# Reading the interface between a minibinder and a three-helix bundle domain

The starting design is a 73-residue minibinder with three helices. Its target is a three-helix bundle dimerization domain-containing protein from Mycobacteriales.

Target sequence: MDAPRTAFAVDELDAISRTLTARFPDIDPGEVRRVVDDTYRHIAAGARISAHLIPLTLHRAREVLAGSTAAR

Starting design: SEIAEIVAALLQEMDEKIVEIGERNPEVKEKKEEVYSILEEISSKKISPEEEREKSKELLKAFEELMKLLAQN

The two are predicted to dock like this:
Amino acid sequence: MDAPRTAFAVDELDAISRTLTARFPDIDPGEVRRVVDDTYRHIAAGARISAHLIPLTLHRAREVLAGSTAAR
Amino acid sequence: SEIAEIVAALLQEMDEKIVEIGERNPEVKEKKEEVYSILEEISSKKISPEEEREKSKELLKAFEELMKLLAQN
């Protein structure tokens, strides 16, 4: 069970990373991917319901990246 | 809860539209933040089944308000 779910999560995190890379063209795609992965891990560690992790990750990672461009 | 799963799926599907409108409409942006905050609470390891049911009702109300705001834009 976990292996198929993990594989689907990787596909979804890749989609998030591509979406946010397009939204923040001034941020290196590698940094976007790192922020997405770190955000997912942080949320997943505190969560008991995995079905919510993708939209929560997208929302939180976008906020982190938006903060990064303001600091520039 | 099944309500939270449905709302989470709809938020993911409508993400670009919600973000785009929120950039020019602070009411939409604030309601989006409220909806996501409630969803995060529902997902937490610290919530009881009774609290989840109450937060799911709150989530649905906030989500419906967000949809009404989007329809005005």

Every structure and outcome here comes from computational prediction, with no affinity measured.

Along the binder's first helix, E5, A8 and Q12 rest against target A51, H52 and P55, respectively, while D15 and E23 form salt bridges with target R62 and R23. The second helix sets Y36 against target P55 and H59, L39 against target H52 and L56, and E40 against target L56 and R60. Binder residues S43 to K45 hydrogen-bond to the target stretch from A45 to R48, and E52, on the binder's third helix, pairs with target R48.

Each mutant is made from the running best, initially this design, and compared with it. All mutations are in the binder.

## 1. K32→R and E40→D

Together, K32→R and E40→D in the second helix are predicted to diminish binding greatly. Binder K32 sits near the like charge of target R62, and E40 lies against target L56 while forming a salt bridge with R60. Both mutations preserve charge, but aspartate is one carbon shorter and may reach its partner poorly. The mutant cannot be placed reliably on the target, and neither change can be blamed alone.

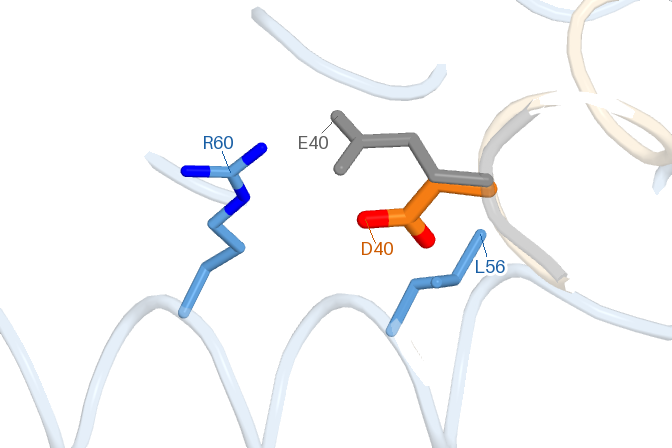
E40→D overlaid on the earlier pose near target L56 and R60, with the old side chain gray, the new one orange and target residues blue. Only one of the repeated predictions is pictured each time, with dashes for its possible hydrogen bonds; the text counts only contacts that most of the models share.

## 2. E40→V

On its own, E40→V ranks lower than the running best. Valine could in principle suit the hydrophobic target L56, but it cannot replace the salt bridge to target R60. That loss is a plausible cause, although the mutant's position is too uncertain to show its contacts.

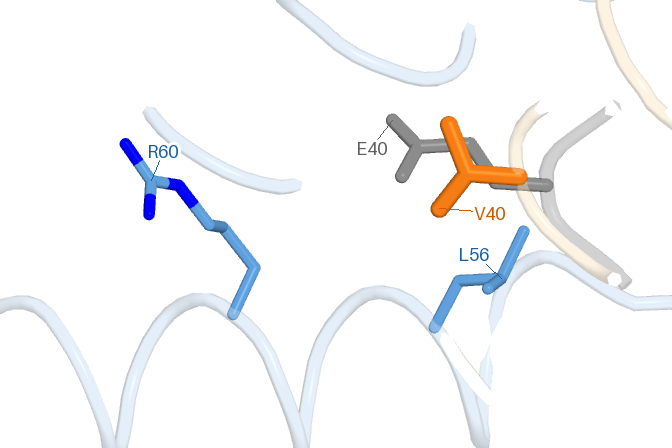
E40→V beside target L56 and R60.

## 3. E5→I

E5→I, early in the first helix, is predicted to be tolerated, with no clear change in rank. The glutamate rests against target A51, whereas isoleucine only grazes target H52. The added hydrophobic surface apparently finds little to cover, and the mutation is not kept.

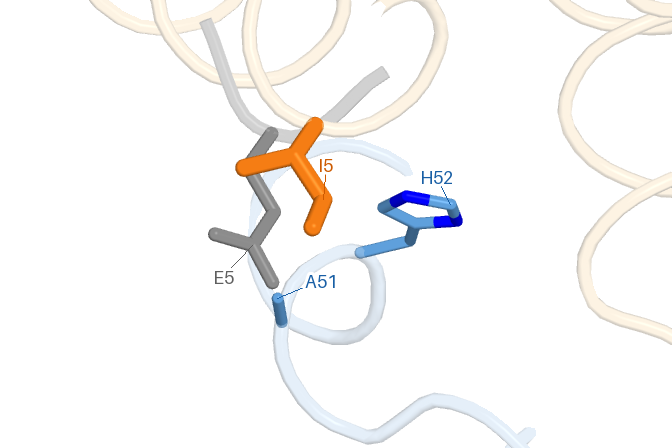
E5→I with target A51 and H52.

## 4. S1→A

S1→A at the binder's N terminus leaves the ranking essentially unchanged. Serine only brushes target I49, and alanine has no lasting contact, so there seems little to gain or lose. The starting design remains the running best.

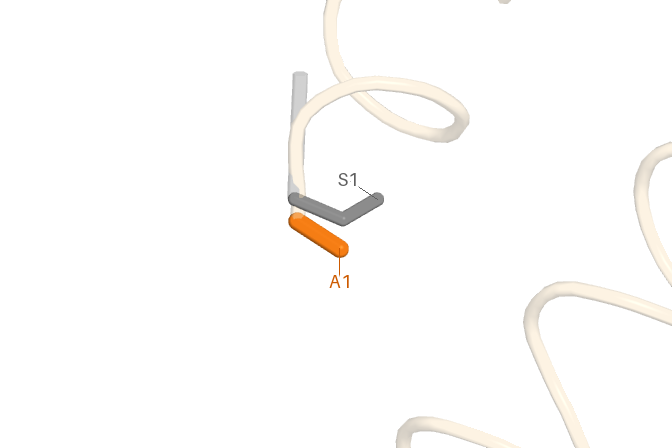
S1→A, with no target residue near enough to draw.

## 5. K32→Y

With K32→Y in the second helix, predicted binding stays about the same. Tyrosine removes a positive charge near target R62 and leans against target H59. Both changes look helpful, so the contacts do not explain the flat result. Lysine stays.

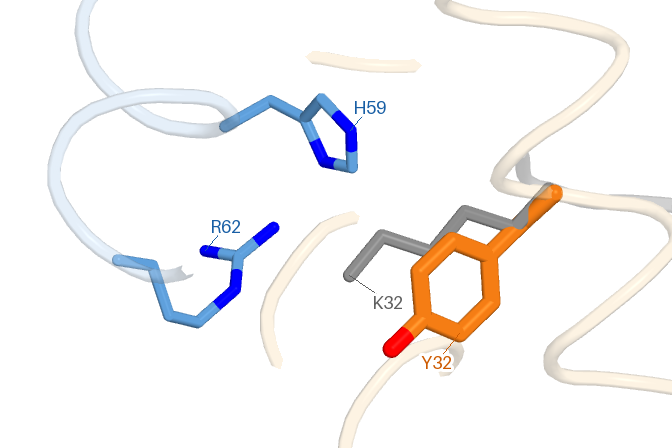
K32→Y near target H59 and R62.

## 6. A8→R and I42→L

Combining A8→R in the first helix with I42→L in the second gives a large predicted loss. Binder A8 fits against target H52, while binder I42 skims target R48, I49 and H52. A long, charged arginine may crowd the space that alanine occupies. However, the mutant has no dependable modelled placement, and leucine's different branching could also matter.

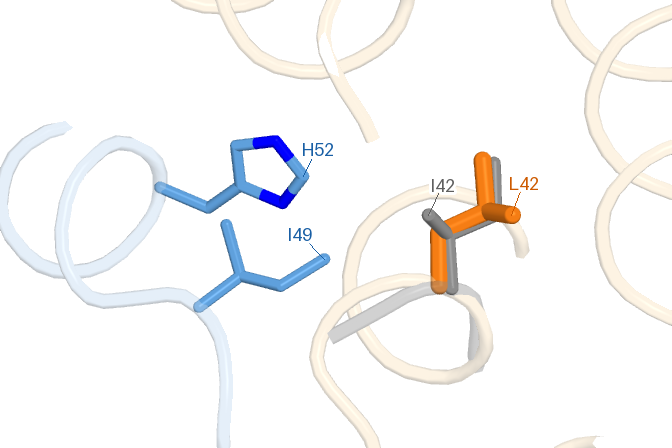
I42→L superimposed on the earlier pose, with target I49 and H52.

## 7. Y36→L and E52→D

The mutant carrying Y36→L and E52→D ranks far lower. In the running best, the ring of binder Y36 covers target P55 and H59, and binder E52 forms a salt bridge with target R48. Leucine lacks a flat aromatic face, and aspartate has less reach than glutamate. Either could weaken the interface, but the new arrangement is too uncertain to inspect.

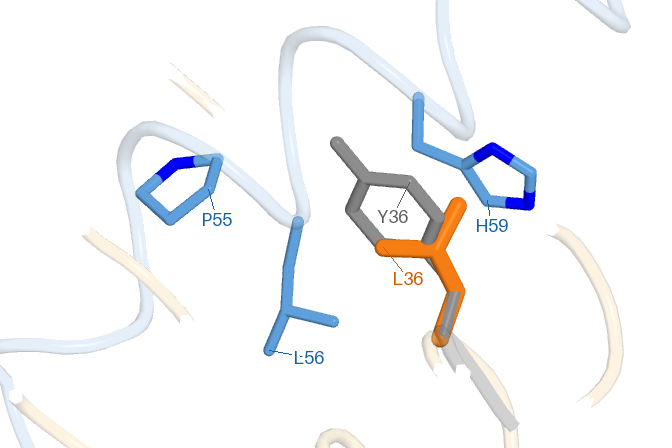
Y36→L laid onto the earlier pose, with target P55, L56 and H59.

## 8. V19→E

V19→E in the first helix is predicted to be neutral. Valine already touches target R62, and glutamate keeps that contact while adding a salt bridge. The cost of drawing charged groups out of water may offset the attraction, and binder D15 already pairs with this arginine in the running best. The mutation is not carried forward.

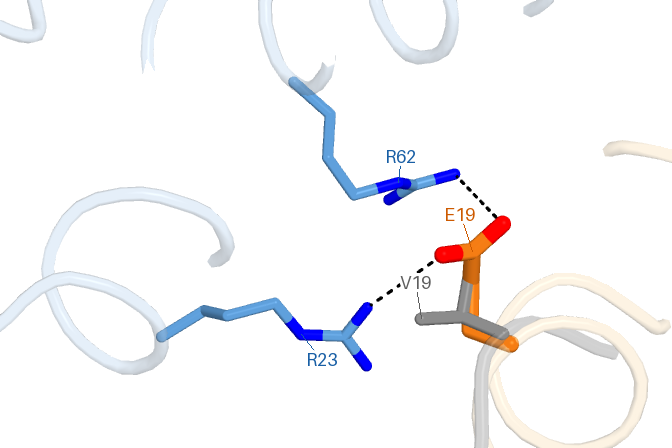
V19→E with target R23 and R62.

## 9. E5→D and Y36→F

E5→D and Y36→F together are predicted to boost binding greatly, and this mutant becomes the running best. Binder position 5 trades its contact with target A51 for a hydrogen bond to target H52. Phenylalanine keeps the ring against target P55 and H59 while shedding tyrosine's hydroxyl. Target H59 also gains a packing contact from binder K32 and a hydrogen bond from binder E33.

The shorter acid may be better placed to meet histidine, and losing the hydroxyl may let the second helix settle more snugly. Because the mutations arrive together, the credit belongs to the pair.

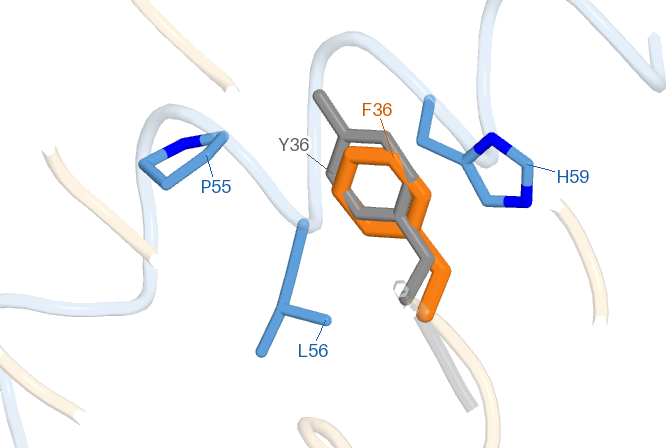
Y36→F among target P55, L56 and H59.

## 10. A4→Y

Adding A4→Y in the first helix brings a predicted gain. Alanine scarcely reaches target H52, whereas tyrosine lies against both target I49 and H52. The larger ring probably covers surface that a methyl group leaves open. The running best now carries A4→Y, E5→D and Y36→F.

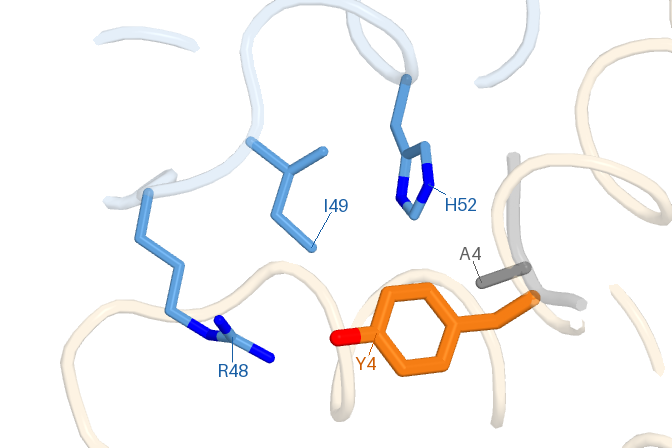
A4→Y beside target R48, I49 and H52.

## 11. L39→D and I47→V

The pair L39→D and I47→V is predicted to be severely damaging. Binder L39 nestles against target H52 and L56, and I47, in the loop after the binder's second helix, touches target R48. Aspartate would put a charge into a largely nonpolar contact, while valine trims the loop side chain. The charge seems the likelier problem, but the mutations are not separated and no trustworthy pose emerges.

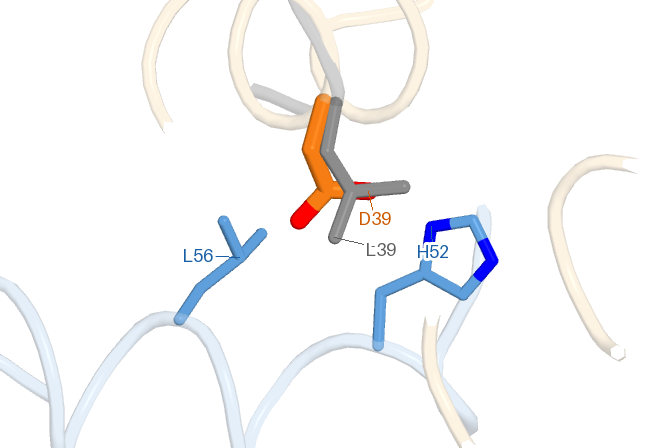
L39→D overlaid on the earlier pose, with target H52 and L56.

## 12. D15→I and F36→N

D15→I with F36→N ranks far below the running best. Binder D15 contacts target L58 and pairs with target R62, a salt bridge that isoleucine cannot make. Small, polar asparagine is also a poor substitute for the ring against target P55 and H59. The mutant's placement is unresolved, possibly because the first and second helices each lose an anchor.

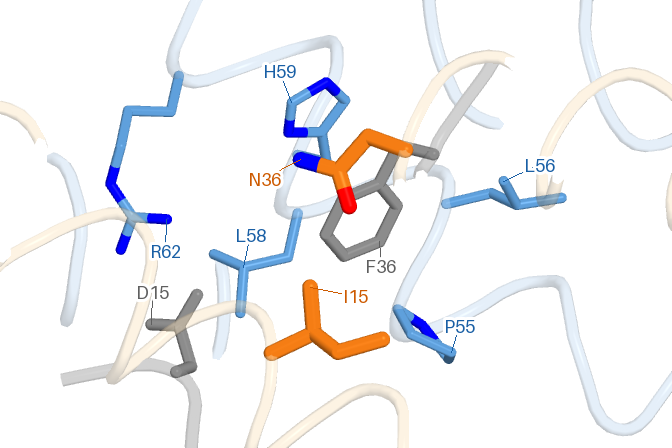
D15→I and F36→N superimposed on the earlier pose, with target P55, L56, L58, H59 and R62.

## 13. I42→V and S43→G

I42→V and S43→G, at the end of the second helix, produce a predicted loss. Both positions keep their backbone hydrogen bonds to target R48, but glycine lacks serine's contact with target H52. Elsewhere, binder D5 loses its hydrogen bond to that histidine, and target L56 touches binder F36 in place of L39. The smaller side chains may let the binder shift, and glycine may also loosen the helix end.

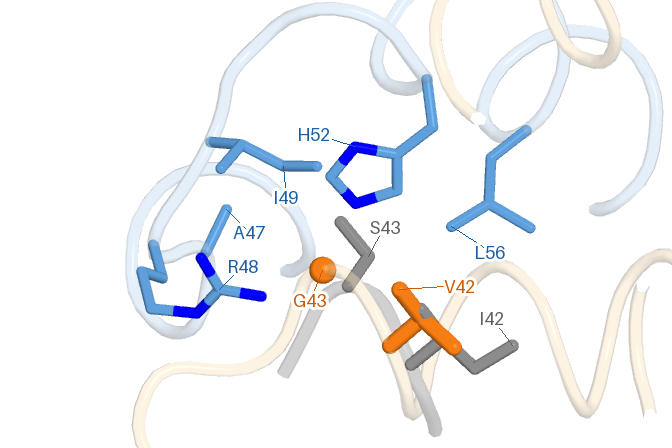
S43→G and I42→V with target A47, R48, I49, H52 and L56.

## 14. F36→Y and S44→N

F36→Y combined with the loop mutation S44→N is predicted to diminish binding. The restored tyrosine still meets target P55 and H59. Binder S44 has a backbone hydrogen bond to target R48, whereas asparagine makes only glancing contact with target G46 and R48. The result fits a preference for phenylalanine, but the lost loop bond could explain it too.

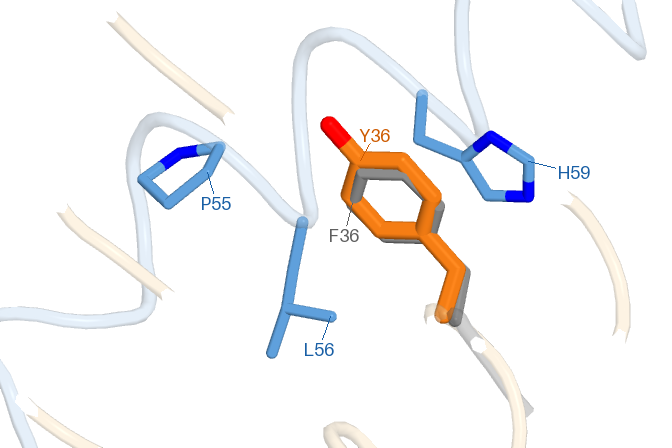
F36→Y near target P55, L56 and H59.

## 15. E33→Y

The single mutation E33→Y in the second helix causes a large predicted loss. In the running best, this glutamate hydrogen-bonds to target H59 and forms a salt bridge with target R60. Tyrosine is bulky and uncharged, so it probably disrupts this polar network, although its own contacts cannot be modelled with confidence.

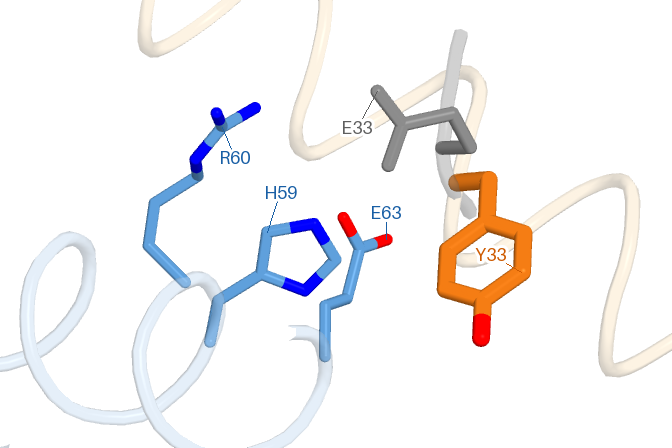
E33→Y with target H59, R60 and E63.

## 16. E40→I

E40→I ranks far lower, and the running best stands. Glutamate supplies both a contact with target L56 and a salt bridge to target R60, while the mutant has no reliable docked position. Alongside the valine result, this suggests that a branched hydrophobic side chain cannot stand in for the acid here.

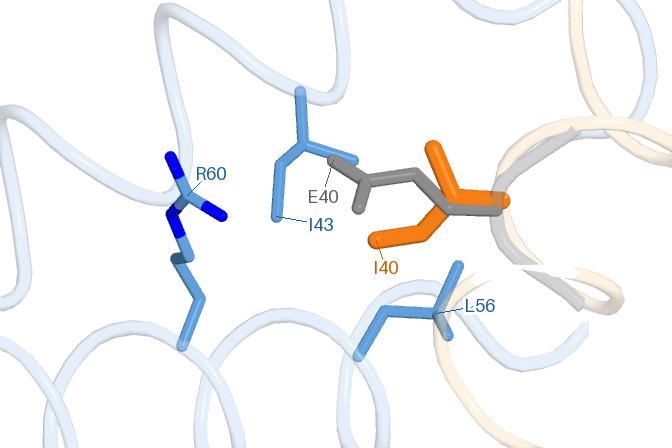
E40→I beside target I43, L56 and R60.

## The final design and what the target wants

The overall best is mutant 10, carrying A4→Y, E5→D and Y36→F. It ranks far higher than the starting design, and its interface is predicted with confidence.

Final design: SEIYDIVAALLQEMDEKIVEIGERNPEVKEKKEEVFSILEEISSKKISPEEEREKSKELLKAFEELMKLLAQN

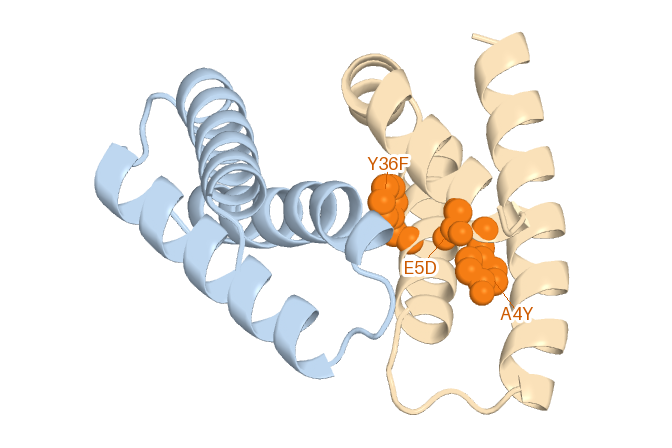
The whole final complex, with the target pale blue, the binder pale orange and side chains that differ from the start as orange spheres.

The predictions favor close packing along the target surface from I49 to H59. An aromatic ring at binder position 4, against target I49 and H52, is the one gain traced to a single mutation. Phenylalanine at binder position 36, over target P55 and H59, is favored jointly with aspartate at position 5, which hydrogen-bonds to target H52. The binder's small A8 and hydrophobic L39 also appear worth keeping, though that evidence comes from double mutants.

Around this patch, the predictions favor acids facing the target's arginines. The case is clearest for binder E33 and E40, which both pair with target R60. It is less direct for binder D15 and E52, which meet target R62 and R48. Binder residues 42 to 45 add backbone hydrogen bonds to the target loop around R48, and the models favor leaving that segment intact.

The changes to avoid are hydrophobic replacements for binder E33 or E40 and, more tentatively, shorter acids at 40 or 52, bulk at 8, charge at 39 and loss of the ring at 36. An extra contact, such as a salt bridge from binder position 19, does not by itself ensure a predicted gain.